The starting design is a 74-residue minibinder whose two helices and short tail lie against a surface-adhesin E family protein from Eikenella. All structures and binding outcomes here are computed, not measured.

Target sequence: MKKYIFIVLLIGMAAFAQAQTNRWKPIYTDDKGTTTYIDTRTASRNGVWSILVGNNSNYNPNENTGGSYAKIHMRIKCRQRQFATTFFAFYDEEQGERVLRNQGNTAIFHDVIPDSEAERMLEYICRRYR

Starting binder: SSPENEAERQRLLRELSETKGKLAEALEELEAAEAADKGGDPEIEAKIDALEAKIEALVKKILSLFAQIFNIPV

Predicted starting complex, target first:
Amino acid sequence: MKKYIFIVLLIGMAAFAQAQTNRWKPIYTDDKGTTTYIDTRTASRNGVWSILVGNNSNYNPNENTGGSYAKIHMRIKCRQRQFATTFFAFYDEEQGERVLRNQGNTAIFHDVIPDSEAERMLEYICRRYR
Amino acid sequence: SSPENEAERQRLLRELSETKGKLAEALEELEAAEAADKGGDPEIEAKIDALEAKIEALVKKILSLFAQIFNIPV
Repeated sequence: MKKYIFIVLLIGMAAFAQAQTNRWKPIYTDDKGTTTYIDTRTASRNGVWSILVGNNSNYNPNENTGGSYAKIHMRIKCRQRQFATTFFAFYDEEQGERVLRNQGNTAIFHDVIPDSEAERMLEYICRRYR
Repeated sequence: SSPENEAERQRLLRELSETKGKLAEALEELEAAEAADKGGDPEIEAKIDALEAKIEALVKKILSLFAQIFNIPV
């Protein structure tokens, strides 16, 4: 009884860990090699957490590997086609610290400019999360 | 991306770098003021309040600069 309960818990934990390995979805890599990820667990039509990984970084957000990355929160207004950045942090593992702490609750919204990264993000979120 | 858009991106990246430097300096000043604060000195506590307000403004500027960079046509 206890042996099977323990085995079932271990199998269940492994399955849960496996499902978590794809939380951060790569949605775009630009011509400079920067890859943009979004957090599929918290994304909504109102906002998204994103991670950017430059071409000189080995960081993988799904594995939490070493490397440098930026973490950003964006609020999105789909009907108005506006966005605001409400959190920005840069992390460098060699420095061992986040580079920047965010305290801003006041959001400044910008009209999305066509052909921008902001437009790409807004259209992805608004199409997928109604 | 046009040369004008790339020049604007580089300008914004320079301003972002400068603003991050000012933030790092303000954070160091705050740490020093907090370490010197034994309580009951209104001049030190006023300096801490001013530094916290300055840091908040610098963070808001960094957020705005990043949004402007993210909004440049590619």

The second helix makes most of the contact. Binder Leu63 and Phe66 rest around target Phe88, while binder Phe70 sits against target Met74 and Met121. Binder Phe70, Asn71 and Val74 hydrogen-bond along the target stretch from Asp111 to Ala118. Each step makes replacements in the template, meaning the best design so far.

## Step 1

Q: I'm considering ordering the Glu6Lys, Lys20Ile, Ser64Pro variant. Does it bind better or worse than the starting design?

A: Better, by prediction, and it becomes the template. Binder Ile20 meets target Phe88, where lysine had no steady contact. Binder position 6 now grazes target Asp31 instead of Lys32, plausibly a better charge match, and position 64 loses a faint contact with target His110. No single replacement can be credited.

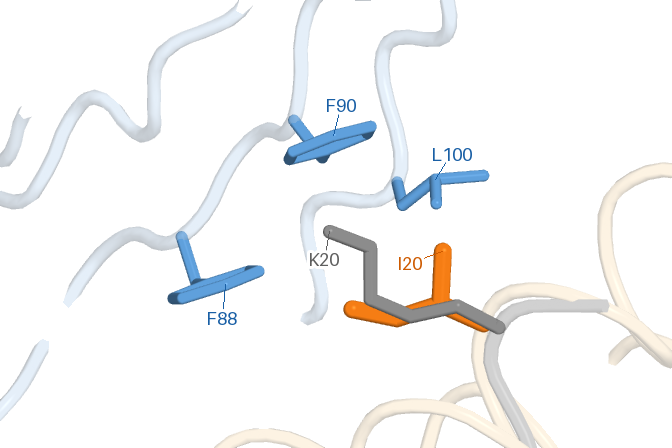
Lys20Ile near target Phe88, Phe90 and Leu100, with the old binder laid onto the new pose (old side chain gray, new orange, target residues blue). These views use one predicted model apiece and draw its polar contacts as dashes; the text goes by what most predictions agree on, which may be fewer bonds.

## Step 2

Q: What impact do Phe70Gln and Asn71Pro have on binding strength?

A: Predicted strength decreases sharply, and no reliable pose emerges. Glutamine gives up the ring that lay against target Met74, Phe83 and Met121. Proline cannot reproduce asparagine's hydrogen bonds to target Asp111, Ile113 and Ser116, and may distort the helix. Either could explain the loss.

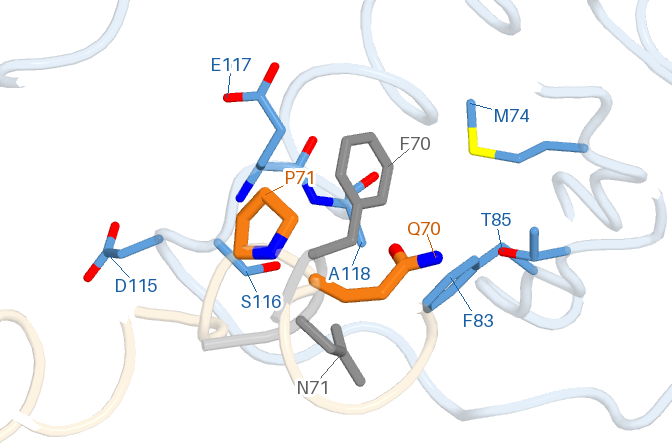
Phe70Gln and Asn71Pro laid onto the earlier pose, near target Met74, Phe83 and Ser116.

## Step 3

Q: Do Leu63His and Val74Ile strengthen or weaken the complex?

A: They strengthen the modelled complex, and both carry forward. Binder His63 keeps leucine's contacts along target Thr85 to Phe88, and adds hydrogen bonds to Thr85. Binder Ile74 retains the backbone bond to target Asp115 and, being larger, reaches Tyr28, Ser116 and Arg120. The pose shifts, bringing binder Arg9 and Gln10 to target Asp30 and taking binder Ile20 off target Phe88.

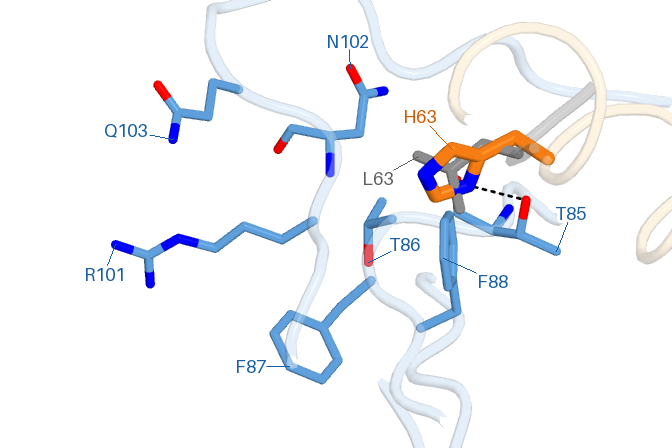
Leu63His beside target Thr85, Thr86, Phe87 and Phe88.

## Step 4

Q: Suppose Ile20Lys and Ile74Val are introduced. What happens to binding?

A: It is predicted to weaken greatly, so the template stays. Either residue at binder position 20 touches target Phe90. Binder Val74 loses target Tyr28, Ser116 and Arg120, while binder Arg9 and Gln10 let go of target Asp30. Those losses may matter in this template, though valine's own effect is not isolated.

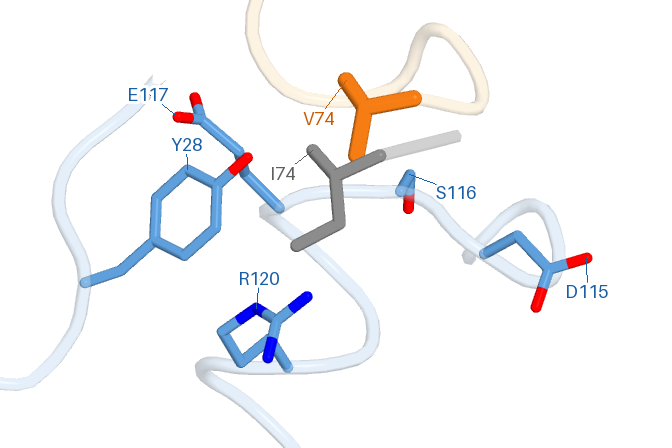
Ile74Val near target Tyr28, Asp115 and Arg120.

## Step 5

Q: Do Lys6Glu and Ile74Val favour binding or disfavour it?

A: They strongly disfavour it in the prediction and are dropped. Binder Glu6 brushes target Lys32 instead of Asp31, and binder Val74 keeps only its backbone bond to target Asp115. The pose moves, and binder Arg9 loses its salt bridge to target Asp30. A negative charge near these aspartates may contribute.

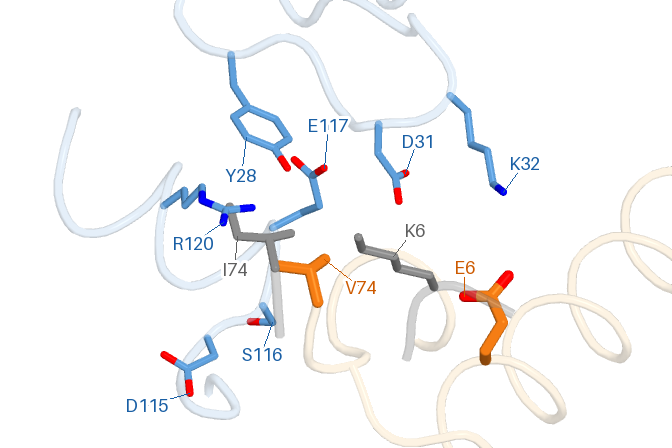
Ile74Val and Lys6Glu with target Tyr28, Asp31, Lys32 and Asp115.

## Step 6

Q: If I order the Ile20Lys, Pro64Ser variant, should I expect better or worse binding than the template's?

A: Far better, as computed, and this becomes the template, with both starting residues restored. Binder Lys20 keeps target Phe90 and adds Leu100, which binder Leu23 releases. Neither residue at binder position 64 makes steady contact. Removing proline may relieve strain in the helix beside binder His63, but the contacts alone do not explain so large a gain.

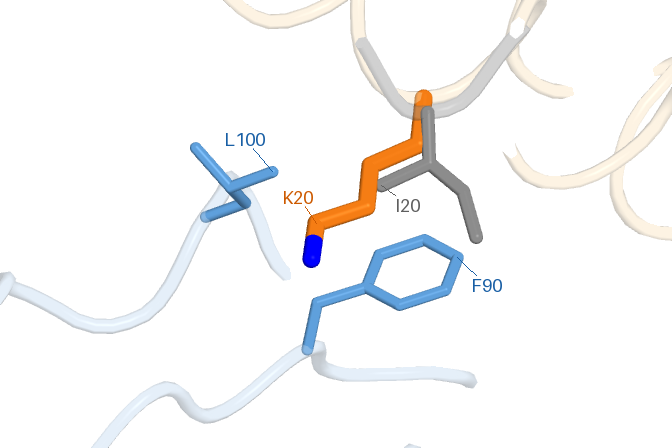
Ile20Lys beside target Phe90 and Leu100.

## Step 7

Q: How do Leu27Asn and Val59Thr affect binding strength?

A: Predicted strength is essentially unaffected, and the template stays. Binder position 27 trades contact with target Arg101 for a glancing one with Leu100. Binder Thr59, shaped much like valine, keeps target Phe88 but loses Gln103. The lost contacts appear dispensable.

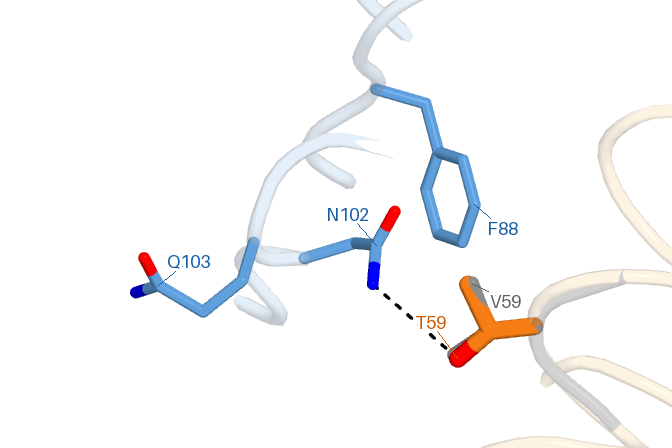
Val59Thr near target Phe88, Asn102 and Gln103.

## Step 8

Q: Is the complex stronger or weaker with His63Phe and Ile74Gln?

A: Much weaker, as modelled, so neither is kept. Binder Phe63 covers the same target strand but cannot make histidine's side-chain hydrogen bonds to target Thr85. Binder Gln74 gains a hydrogen bond to target Arg120 but gives up isoleucine's packing, and binder Arg9 and Gln10 leave target Asp30. Added hydrophobic contact with target Leu100 apparently fails to compensate.

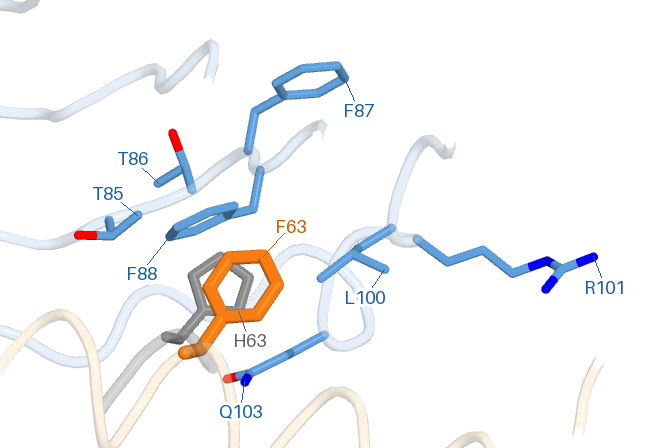
His63Phe near target Thr85, Phe88 and Leu100.

## Step 9

Q: What happens to binding if Lys60Gln and Phe70Tyr are introduced?

A: Little change is predicted, and neither carries forward. Binder position 60 has no lasting target contact either way. Binder Tyr70 keeps the backbone bonds and stays against target Met74, Phe83 and Met121, adding contact with Thr36 and a hydrogen bond to Ser50. The ring seems to be what counts, and the new bond may only repay the cost of taking a hydroxyl out of water.

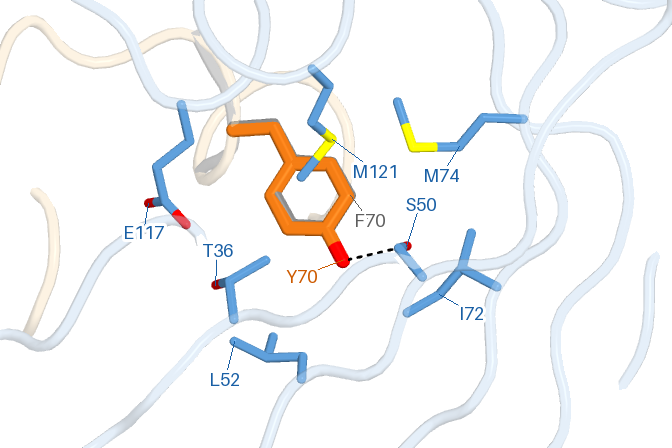
Phe70Tyr among target Thr36, Ser50, Met74 and Met121.

## Step 10

Q: Is binding favoured or disfavoured by Leu16Asn and His63Gln?

A: Heavily disfavoured, by prediction, with no dependable pose, so the template stays. Binder Leu16 only grazed target Leu52 and Phe90, whereas binder His63 both lay along the target strand and bonded to its Thr85. Glutamine can hydrogen-bond but may lack the shape needed here. Asparagine could also destabilise the first helix.

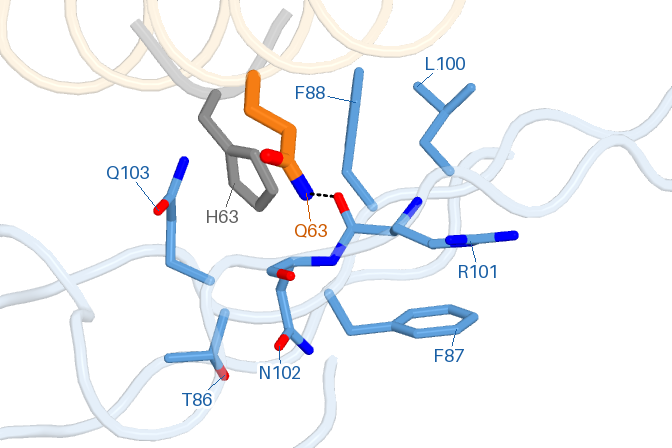
His63Gln near target Thr86, Phe87 and Phe88.

## Step 11

Q: I'm weighing an order for the Lys20Arg, Ile62Thr variant. Does it bind better or worse than the template?

A: Far worse in the prediction, which cannot place it reliably, and it is set aside. Binder Ile62 lay against target Phe88 and Phe90, rings that probably suit a small polar threonine poorly. Arginine preserves the charge of binder Lys20 but may fit differently by target Phe90 and Leu100.

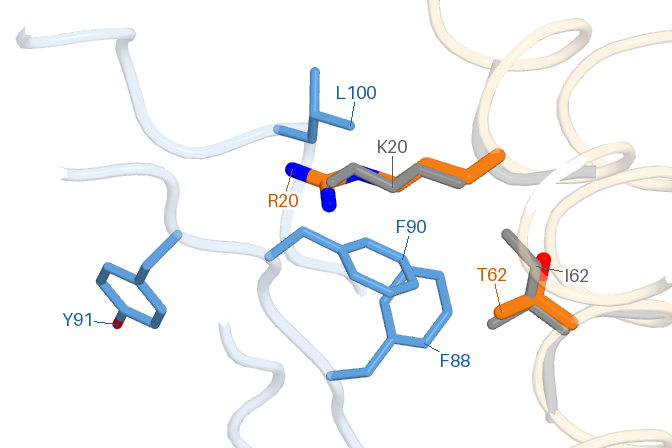
Lys20Arg and Ile62Thr laid onto the earlier pose, near target Phe88, Phe90 and Leu100.

## Step 12

Q: What is the effect of Glu28Leu and Ile74Val on binding strength?

A: Computed strength is about the same, and the template stays. Binder position 28 makes no stable contact before or after. This time binder Val74 holds target Tyr28, Ser116 and Glu117 and the Asp115 bond, losing only Arg120, while binder His63 gains a bond to target Asn102. Set beside steps 4 and 5, this suggests that any cost of valine depends on the rest of the binder.

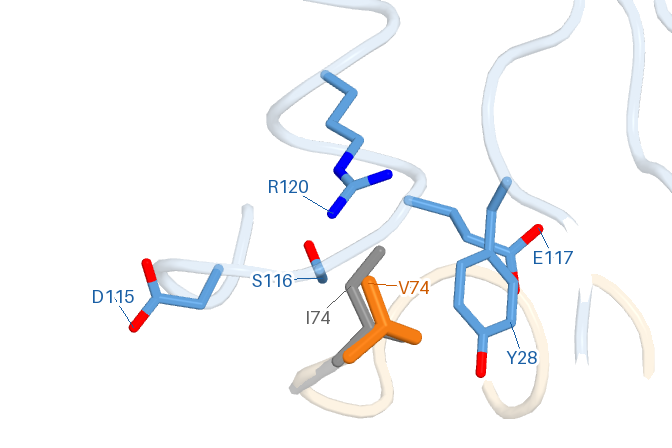
Ile74Val with target Tyr28, Ser116, Glu117 and Arg120.

## Step 13

Q: Do Gln10Asn and Ile72Leu strengthen the complex or weaken it?

A: They do neither, as modelled, and are not kept. The shorter binder Asn10 still touches target Lys32 but loses the hydrogen bond to Asp30. Binder position 72 skims target Asp115 to Glu117 either way, and binder Asn71 loses its bond to target Ser116. Neither bond seems essential.

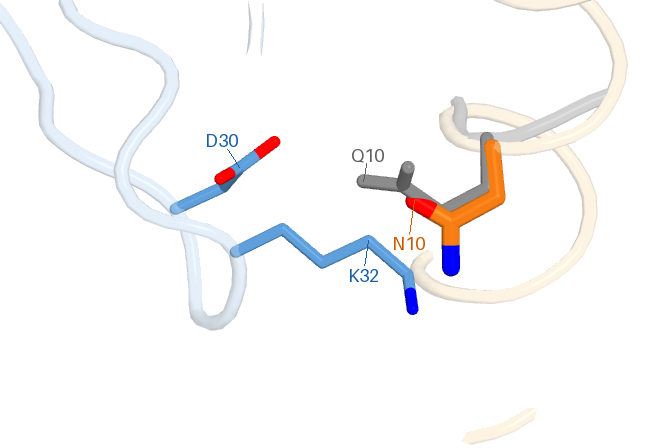
Gln10Asn beside target Asp30 and Lys32.

## Step 14

Q: Suppose the binder takes Leu16Arg, Ile55Glu and Ile62Ser. How does binding respond?

A: It is expected to fall steeply, with no trustworthy pose, so the template stays. Binder Ser62 offers little hydrophobic surface to target Phe88 and Phe90. Binder Leu16 and Ile55 hardly reached the target, so charges there might instead disturb the binder's own fold. These effects cannot be separated.

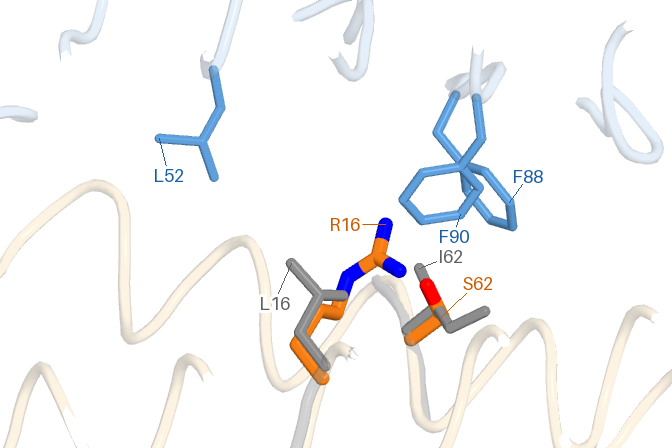
Leu16Arg and Ile62Ser laid onto the earlier pose, near target Leu52, Phe88 and Phe90.

## Step 15

Q: Do Leu13Met and Lys20Ser favour or disfavour binding?

A: Neither, the prediction suggests, and the template stays. Binder Met13 settles against target Thr34 and Leu52, which leucine only brushed. Binder Ser20 keeps target Phe90 and exchanges Leu100 for a hydrogen bond to Arg98. Binder Arg9 and Gln10 also find new hydrogen bonds, so added contacts need not mean a better design.

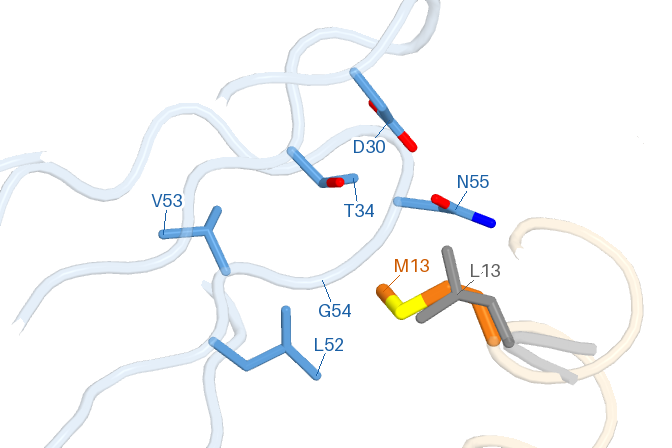
Leu13Met near target Thr34, Leu52 and Asn55.

## Step 16

Q: Before I order it, does the Lys20Glu, Ile62Val, His63Tyr variant bind better or worse than the template?

A: Far worse, by prediction. It has no convincing pose and is dropped. Binder Glu20 reverses a charge beside target Phe90, and binder Val62 shortens a side chain that met target Phe88 and Phe90. The bulkier binder Tyr63 probably cannot copy histidine's bonds to target Thr85. Any of these could contribute.

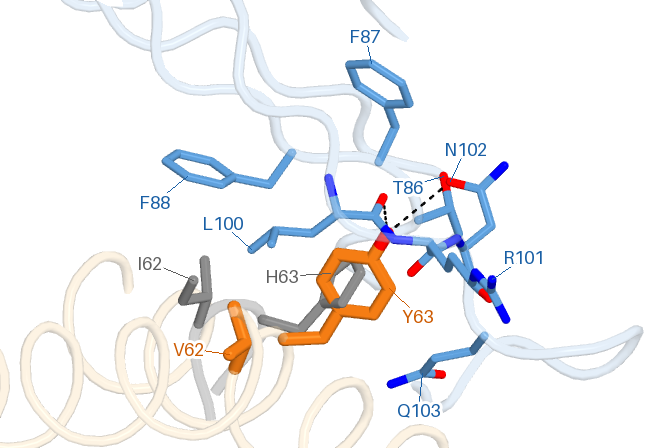
His63Tyr and Ile62Val with target Thr86, Phe88 and Leu100.

## Step 17

Q: What do Lys6Pro, Ile55Val and Ile69Val do to binding strength?

A: Predicted strength drops greatly and the pose becomes uncertain, so none is kept. Binder Pro6 cannot form lysine's salt bridge with target Asp31 and may disrupt the first helix. Binder Ile55 and Ile69 only skimmed target Arg101 and Glu117 respectively, though trimming them might loosen the binder itself.

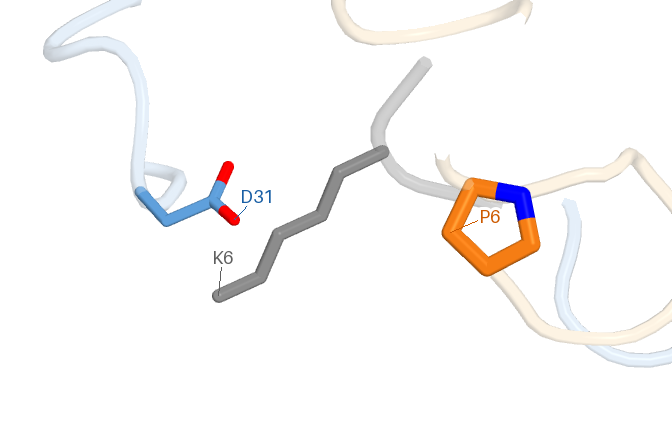
Lys6Pro beside target Asp31.

## The resulting design

The best design is the template from step 6, predicted to bind far better than the start, with a confidently modelled interface. Its net replacements are Glu6Lys, Leu63His and Val74Ile.

Final binder: SSPENKAERQRLLRELSETKGKLAEALEELEAAEAADKGGDPEIEAKIDALEAKIEALVKKIHSLFAQIFNIPI

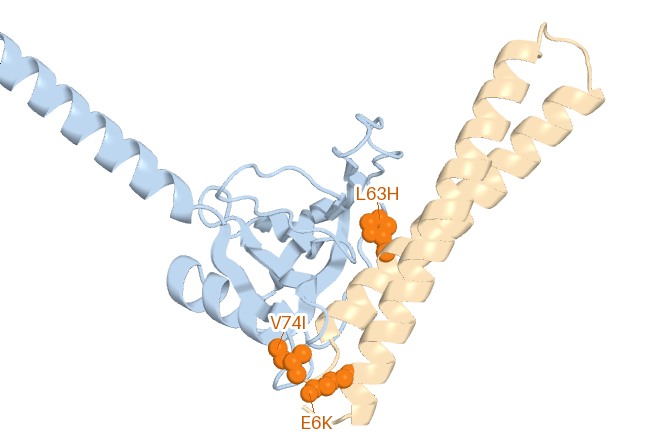
The whole final complex, with the target pale blue, the binder pale orange, and the Glu6Lys, Leu63His and Val74Ile side chains as orange spheres.

## What this target wants

Because replacements always came in groups, preferences at single positions are inferences. The predictions favour a hydrophobic centre on the second helix, with binder Ile62 and Phe66 against target Phe88 and Phe90, and phenylalanine or tyrosine at binder position 70 against target Met74, Phe83 and Met121. They also favour polar anchors, with binder His63 bonding to target Thr85 and binder Asn71 to the backbone of target Asp111 and Ile113.

Around that centre, the favoured design pairs binder Lys6 and Arg9 with acidic target Asp31, Asp30 and Glu117. Binder position 74 does best with a branched hydrophobic side chain by target Tyr28, isoleucine appearing more dependable than valine. Binder positions 10, 13, 27, 28, 59, 60 and 72 tolerate the replacements tried, and position 20 accepts serine.

The predictions argue against proline within the helices, small polar residues at binder position 62, exchanging His63 for phenylalanine, tyrosine or glutamine, and losing the Phe70 ring together with Asn71. They also counsel against polar or charged residues at binder positions 16 and 55, however little those touch the target.